Fitting a minibinder to a cyclophilin-like domain

How can a small helical protein cover a surface that is both oily and polar? This site, on a cyclophilin-like domain-containing protein from Succinatimonas, mixes aromatic rings with acidic and other polar groups across strands and loops. Burying rings is generally favorable, but polar groups that lose their water need new partners. Every structure and binding effect described here is predicted by computation, not measured.

The target sequence: MIFACGTWGSIAMAQDVIMTINDTKYVVTVDENTAAGKLFLEVLPLSLNFENFGSNERIAYLPHKLDMNSYEEPISVKRGGMTYYVPWGNLAVFRKSFSCSADLAPLGAMSEEAISALEKSGSADVSFKLK

The starting binder, of 92 residues: MSAEERGREYYEELIRLRDPEKILERGLEIFSSGDSGVIIEYMEVVAERGSEEPRELAEAAMRVGYEMVKRNPEDDELYVAMRAYFAMAFNQ

Predicted structure:
């Protein structure tokens, strides 16, 4: 048996998702091994409106909360990190690195090109669909 | 009166309202002038004492802090404090 299934065989179940802003498409990655990622994929396609939250996040409320429990583990995100804030039911996509101790459940990541576009999207519709 | 004392007194005032909608409305009114030091101390008190209250009241008190961050997007200190303090609350 190849040890790839031990340490390196713990393959993230990455699912490509197409994010579209003003007719431009970006591929973002959703991690199926996370509770939030799995549930987020199940509700696609979506069209959402993002807003700024501080200078750190682009946030968008989902039309219905994901059916998941509160998230208690600390997270550390990089620019482009995609999370779900359980108490309010919103995506929180980080514009800067940040460490937080609860309630932000990780779900995926955006490339620099994708997060840069999301930062500039203002209140435009941002759609997500399975690739 | 210190920012710490003012933050605690505002928390106590809000919690005594015993009504989530009134807590939010009054809290937004109190902090509308934007004294971030007092708001930060208030959020610390919410994080320390919120679990002693019914969930809906504690959540309303947290919502006040969250709304202050939204209304002051340029205030990085307020954002960092909110995320640090509220990350420990309401894991129930």
């Amino acid at each position: 048996m190849i040890f790839a299934c031990g340490t390196w065989g713990s393959i993230a179940m990455a699912q490509d998702v197409i994010m579209t802003i003003n007719d431009t498409k970006y591929v973002v990655t959703v991690d199926e091994n996370t509770a939030a990622g799995k549930l987020f994929l199940e509700v696609l396609p979506l069209s959402l409106n993002f807003e700024n939250f501080g200078s750190n996040e682009r946030i968008a409320y989902l039309p219905h909360k994901l059916d998941m429990n509160s998230y208690e583990e600390p997270i550390s995100v990089k620019r482009g990190g995609m999370t779900y804030y359980v108490p309010w039911g919103n995506l929180a996509v980080f514009r800067k690195s940040f460490s937080c101790s609860a309630d932000l459940a990780p779900l995926g990541a955006m490339s620099e090109e994708a997060i840069s576009a999301l930062e500039k999207s203002g209140s435009a519709d941002v759609s997500f669909k399975l690739k | 009166m210190s920012a710490e004392e003012r933050g605690r007194e505002y928390y106590e005032e809000l919690i005594r309202l015993r009504d989530p909608e009134k807590i939010l409305e009054r809290g937004l009114e109190i902090f509308s002038s934007g004294d971030s030091g007092v708001i930060i101390e208030y959020m610390e008190v919410v994080a320390e004492r919120g679990s002693e209250e019914p969930r809906e009241l504690a959540e309303a008190a947290m919502r006040v802090g969250y709304e202050m961050v939204k209304r002051n997007p340029e205030d990085d200190e307020l954002y960092v404090a909110m995320r640090a303090y509220f990350a420990m609350a309401f894991n129930q």

The binder presents helices 4 and 5 to the target, with its Y66, V69, K70, Y79 and M82 gathered around target F53. Each candidate makes one mutation in the working design, the best binder so far, and is compared with it.

Q: What does M82→Y do in helix 5?

A: Predicted binding is greatly improved. Methionine touches only target F53, whereas tyrosine also rests against target Y85 and hydrogen-bonds to target Y85 and W88. Nearby, binder Y66 gains contacts with target Y61 and N90, and binder K70 with target I59. A ring tipped with a hydroxyl seems to suit neighbors that are aromatic yet have polar groups of their own. Y82 joins the working design.

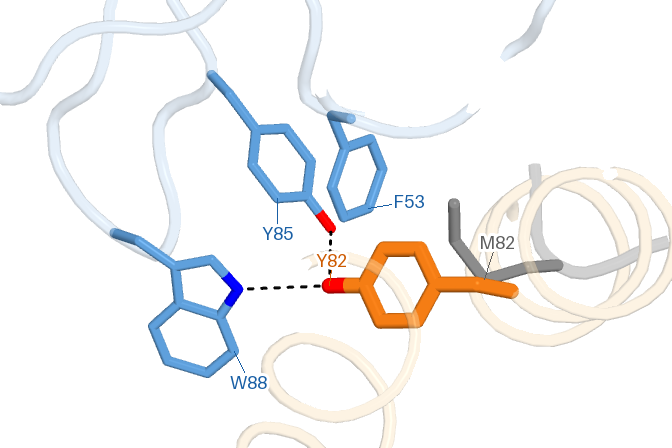
M82→Y beside target F53, Y85 and W88, with the old side chain in gray, the new one in orange and target residues in blue. These views use one predicted model apiece and draw its polar contacts as dashes; the text counts only contacts that most of the models share.

Q: How does Y79→N, also in helix 5, fare?

A: It scores far below the working design. Tyrosine lies across target F53, G54, N56, E57 and F98 and hydrogen-bonds to E57. With asparagine, no reliable bound arrangement emerges, so there are no new contacts to inspect. The short amide probably cannot cover the same surface. Y79 stays.

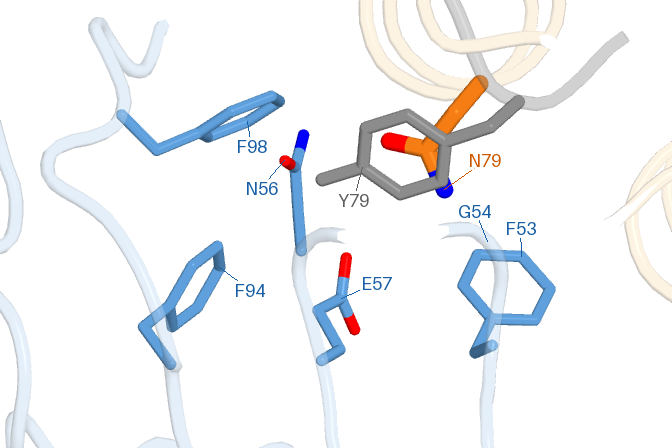
Y79→N with target F53, N56, E57 and F98.

Q: What follows from Y82→R?

A: The predicted effect is strongly negative, and the binder cannot be placed with confidence. Arginine can donate hydrogen bonds, but it would put a flexible, charged chain where tyrosine fits among target F53, Y85 and W88, which is plausibly a poor match. Y82 is kept.

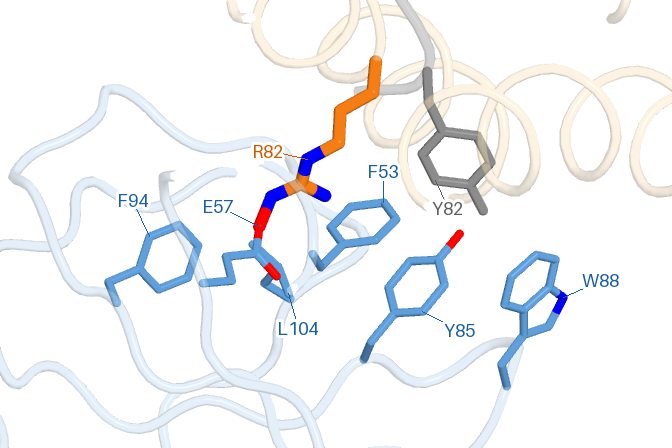
Y82→R among target F53, Y85 and W88.

Q: And Y79→R?

A: Predicted binding is sharply reduced, and the modelled complex is too uncertain to read. Arginine could in principle pair with target E57, but that possibility apparently does not replace a ring spanning target F53 and F98. The mutation is dropped.

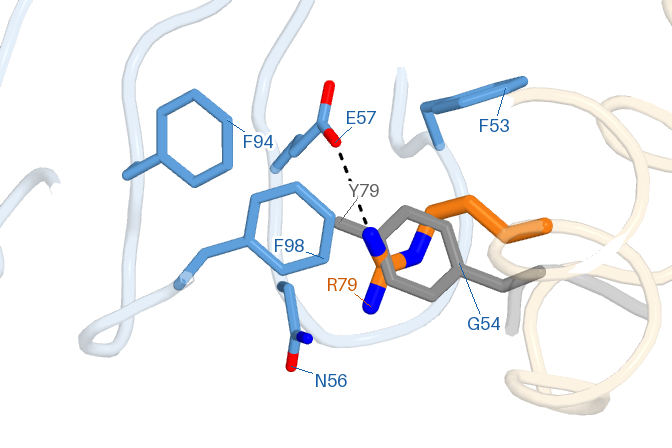
Y79→R near target F53, E57 and F98.

Q: In helix 4, what is the effect of Y66→F?

A: This candidate scores above the working design. Tyrosine contacts target F53, Y61, Y85 and W88 and hydrogen-bonds to target N90. Phenylalanine keeps F53, Y85 and W88 and picks up target I59, while giving up Y61 and the hydrogen bond. Binder K70 also stops resting against target Y61. In these largely hydrophobic surroundings, the hydroxyl may cost more to bury than its bond repays. F66 is carried forward alongside Y82.

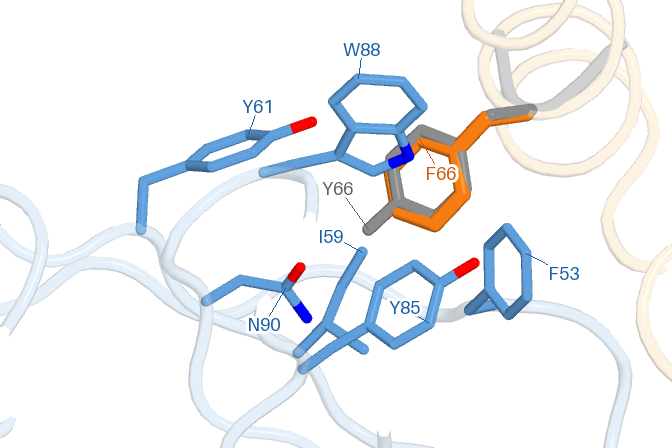
Y66→F with target F53, I59, Y61, Y85, W88 and N90.

Q: What happens with F66→M?

A: Predicted binding is much reduced. Methionine retains target F53 and W88 but misses target I59 and Y85. Binder K70, Y79 and Y82 lose touch with target I59, G54 and Y85 respectively, despite new contacts from binder P73 and A87. Hydrophobicity alone seems insufficient here without the breadth of a ring. F66 remains.

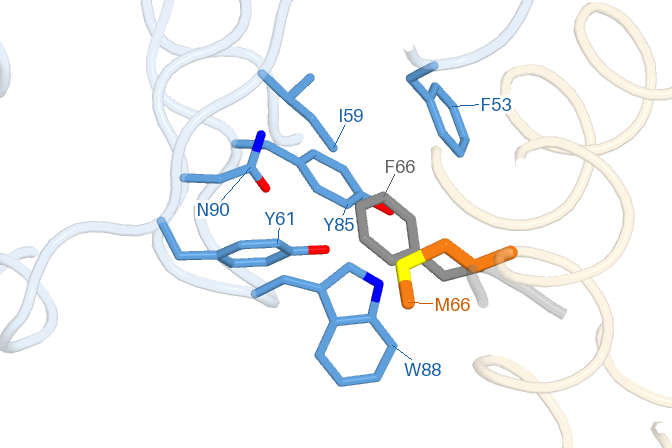
F66→M with target F53, I59, Y85 and W88.

Q: What does the charge reversal E59→R in helix 4 bring?

A: Predicted binding is essentially unchanged. Both side chains lean on target W88. Arginine adds a hydrogen bond to the backbone of target P87, but also brings its positive charge close to that of target K65. The gain and the penalty may cancel. The working design keeps E59.

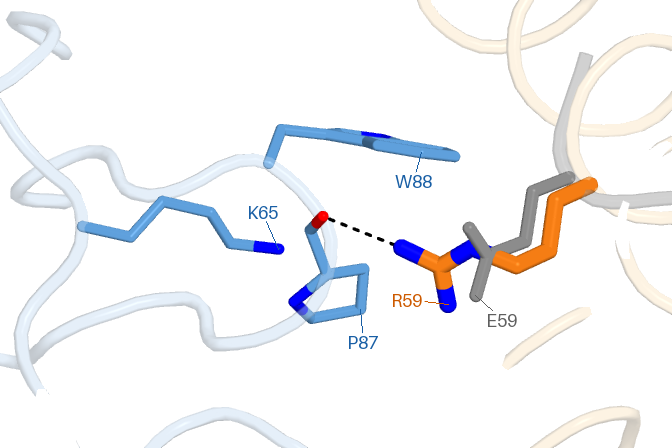
E59→R near target K65, P87 and W88.

Q: How does Y79→M compare?

A: It scores well below the working design, by a large margin. Methionine still meets target F53, G54 and N56, but loses target F98 and all contact with target E57, including the hydrogen bond. Binder P73 and F86 gain contacts while binder M62, R83 and A87 lose some. A flexible nonpolar chain appears to do only part of tyrosine's job, and it is not adopted.

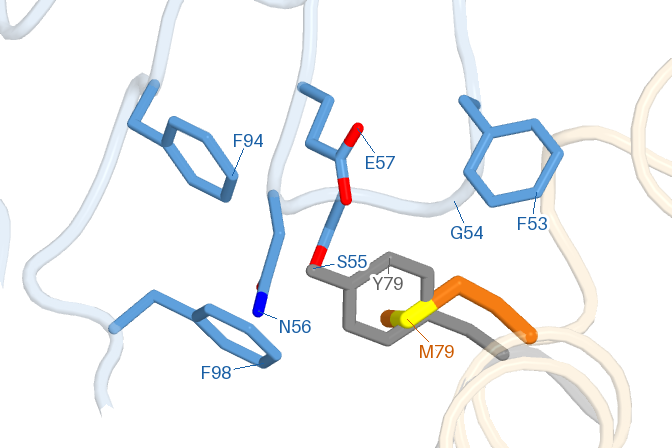
Y79→M with target F53, G54, N56, E57 and F98.

Q: What comes of F66→R?

A: A large negative effect is predicted. Like methionine, arginine reaches target F53 and W88 but not I59 or Y85, and binder K70 loses its contacts with target I59 and Y61. The shared pattern suggests that the missing ring is the main problem, with partly buried charge a possible extra cost. F66 is retained.

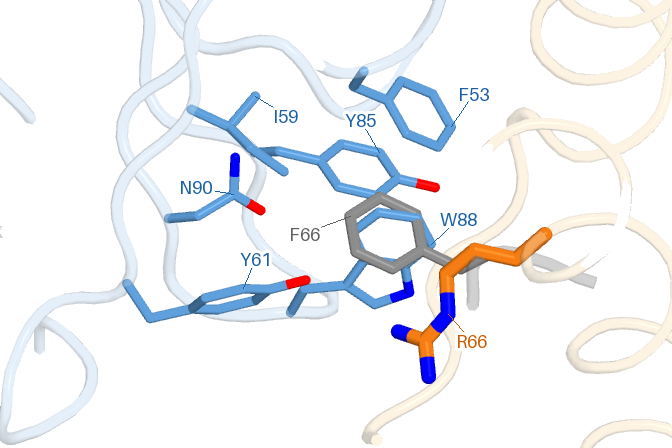
F66→R among target F53, I59, Y61, Y85 and W88.

Q: What about N91→T, in the loop at the binder's end?

A: The two designs score about the same. Asparagine hydrogen-bonds to target D103, while threonine makes no lasting contact with the target. A bond at the rim, where water competes freely, may be worth little. N91 is left in place.

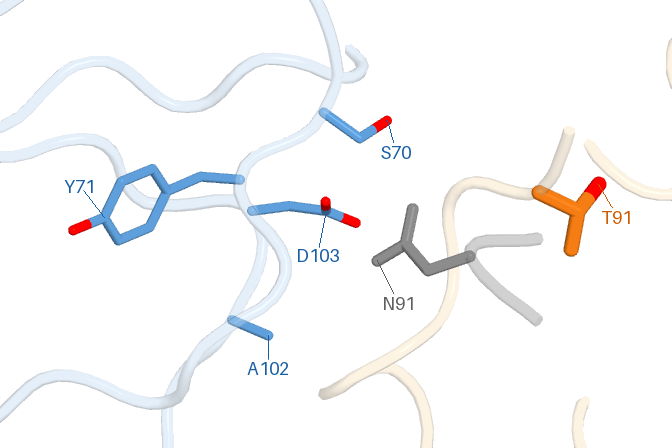
N91→T near target A102 and D103.

Q: How does R83→V in helix 5 turn out?

A: Predicted binding is heavily reduced. Arginine forms a salt bridge with target E57 and lies along target F98 and L104, whereas valine keeps only F98. Binder Y79 also loses target F98, and hydrogen bonds from binder K70 and A87 disappear. Both length and charge probably matter, though this mutation cannot separate them. R83 stays.

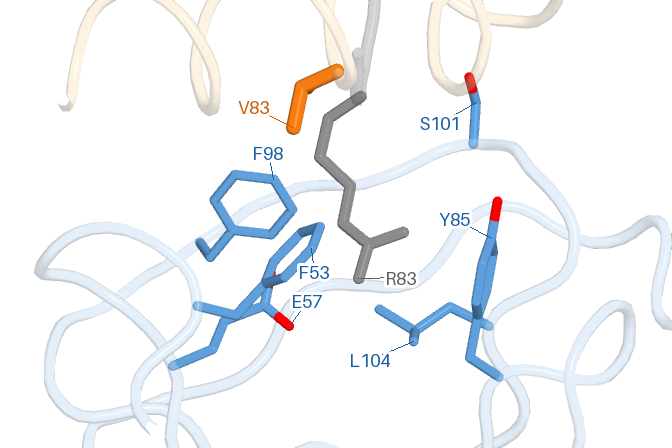
R83→V with target E57, F98 and L104.

Q: What is the result of Y79→Q?

A: The candidate scores far below the working design and has no dependable placement on the target. Glutamine is longer than asparagine and could donate a hydrogen bond to target E57, but it too lacks the broad face that tyrosine lays against target F53 and F98. That may be why neither amide serves. Y79 is kept.

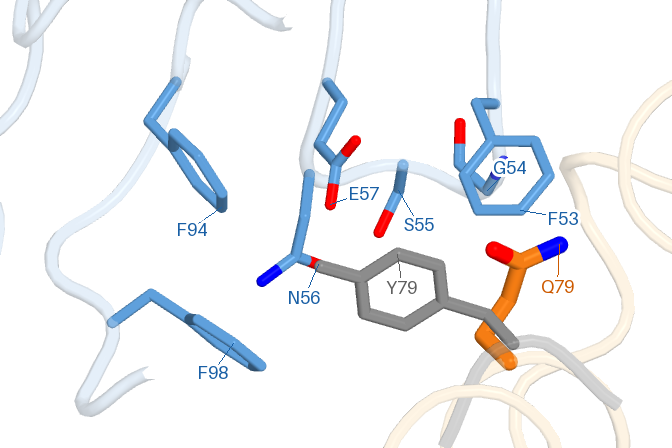
Y79→Q laid onto the earlier design's pose, near target F53, E57 and F98.

Q: What does Y82→F do?

A: The predicted effect is negative and large. Phenylalanine touches target F53 and W88, but loses contact with target Y85 and the hydrogen bonds to Y85 and W88. Elsewhere, a backbone hydrogen bond forms at binder P73 and another breaks at binder A87. Since only the hydroxyl is removed, that group likely accounts for much of tyrosine's advantage here, the reverse of binder position 66. Y82 remains.

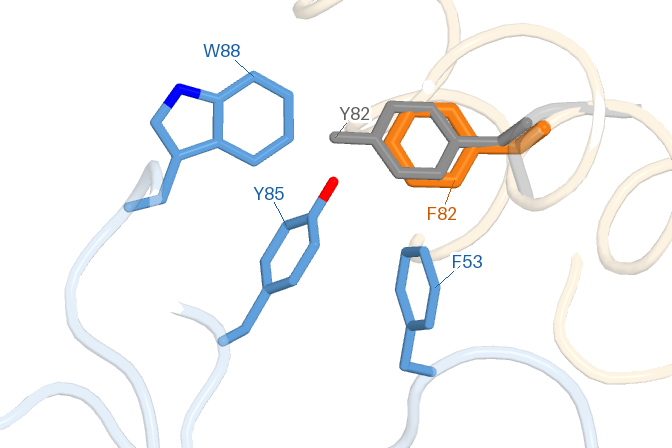
Y82→F beside target F53, Y85 and W88.

Q: And the same substitution at another position, Y79→F?

A: Predicted binding is reduced, though less severely than with the other replacements here. Phenylalanine preserves contact with target F53, N56, E57 and F98, losing target G54 and the hydrogen bond to E57. The ring thus seems to do most of the work, with the hydroxyl adding a real share. The working design keeps tyrosine.

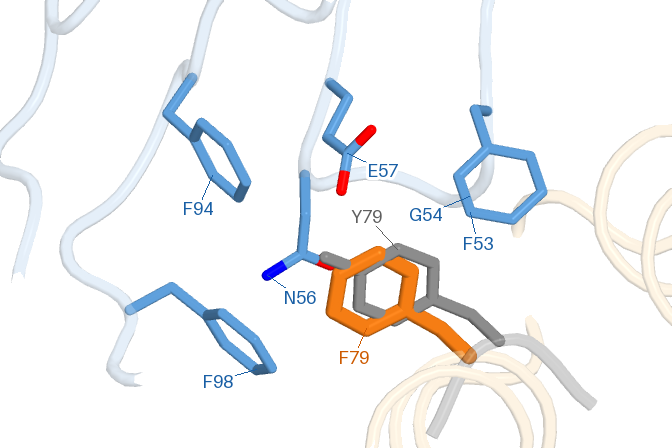
Y79→F with target F53, G54, N56, E57 and F98.

Q: Further along helix 5, how does F86→Y fare?

A: The predicted effect is positive. Phenylalanine has no persistent target contact, but tyrosine settles against target P87, A102 and D103 and hydrogen-bonds to D103. Binder P73 and D76 gain contacts with target N52 and S55, while binder M62, F66 and A87 lose theirs with target W88, I59 and the A102 backbone respectively. The hydroxyl plausibly anchors the ring against these target loops. Y86 joins Y82 and F66 in the working design.

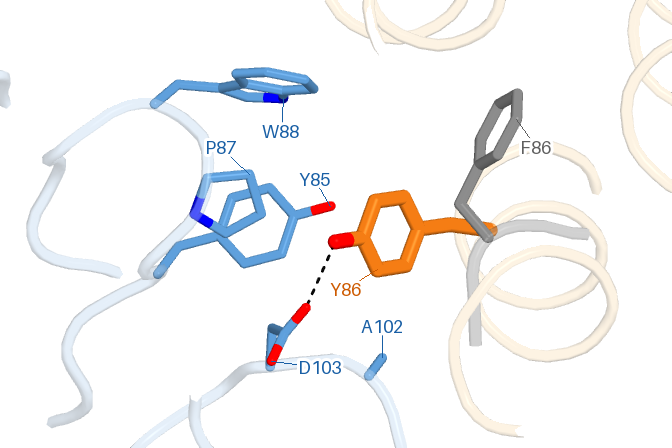
F86→Y with target P87, A102 and D103.

Q: With Y86 present, what does F66→R do?

A: It again scores far below the working design. Phenylalanine now contacts target F53, Y61, Y85 and W88. Arginine keeps F53 and W88 and hydrogen-bonds to Y61, but loses Y85. Binder E67 also loses its hydrogen bond to target Y61, and binder K70 its contact with target I59. A new polar link apparently cannot make up for the ring, so F66 stays.

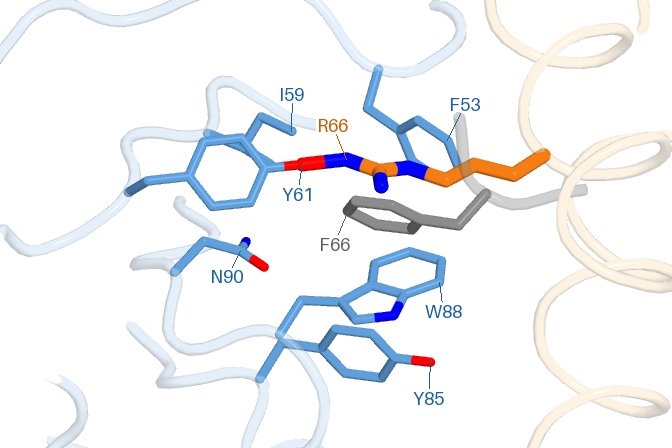
F66→R with target F53, Y61, Y85 and W88.

Q: What is the effect of R63→K in helix 4?

A: Predicted binding is about the same. Either long, positive side chain rests on target W88, so arginine's particular tip seems unnecessary. Binder K70 loses its hydrogen bond to target Y61 without evident cost. R63 is retained.

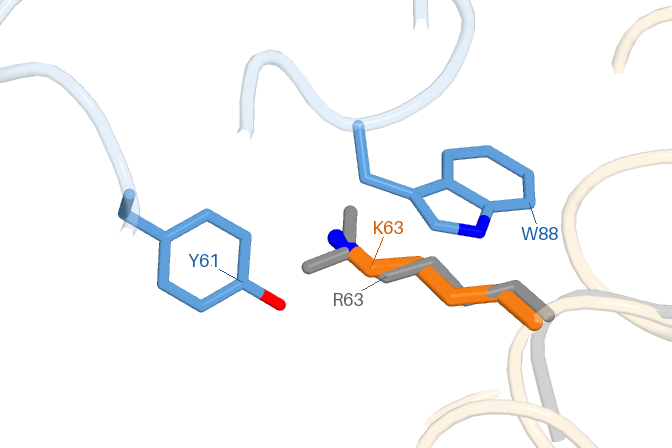
R63→K near target Y61 and W88.

The best design overall carries M82→Y, Y66→F and F86→Y. It scores far above the starting binder, and its interface is predicted with confidence.

Its sequence: MSAEERGREYYEELIRLRDPEKILERGLEIFSSGDSGVIIEYMEVVAERGSEEPRELAEAAMRVGFEMVKRNPEDDELYVAYRAYYAMAFNQ

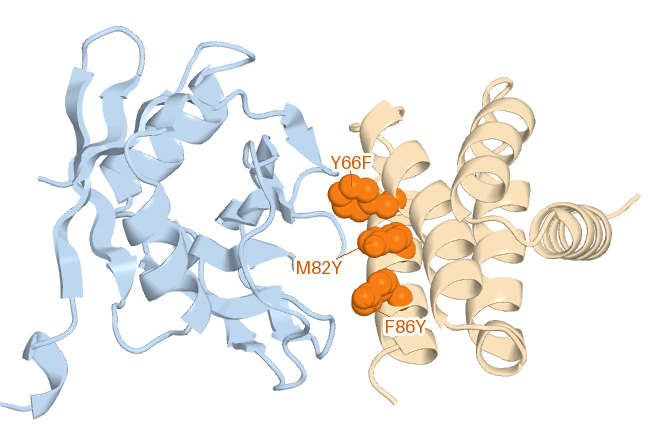
The final complex, with the target in pale blue, the binder in pale orange and the side chains that differ from the start as orange spheres.

For this target, the predictions favor aromatic rings at binder positions 66, 79 and 82, surrounding target F53. Position 66 does best with phenylalanine, set among the target's aromatic side chains. Positions 79 and 82 favor tyrosine, whose hydroxyl finds target E57 in the first case and target Y85 and W88 in the second. Tyrosine at binder position 86 extends the interface to target D103, and arginine at 83 pairs with target E57 while covering target F98 and L104. Binder positions 59, 63 and 91 tolerate the substitutions tried.

The predictions argue against replacing the central rings with flexible chains, whether oily, polar or charged, and against shortening binder R83 to valine. They favor deciding on each hydroxyl by its surroundings: keep it at 79, 82 and 86, and leave it off at 66, even though it can form a hydrogen bond there.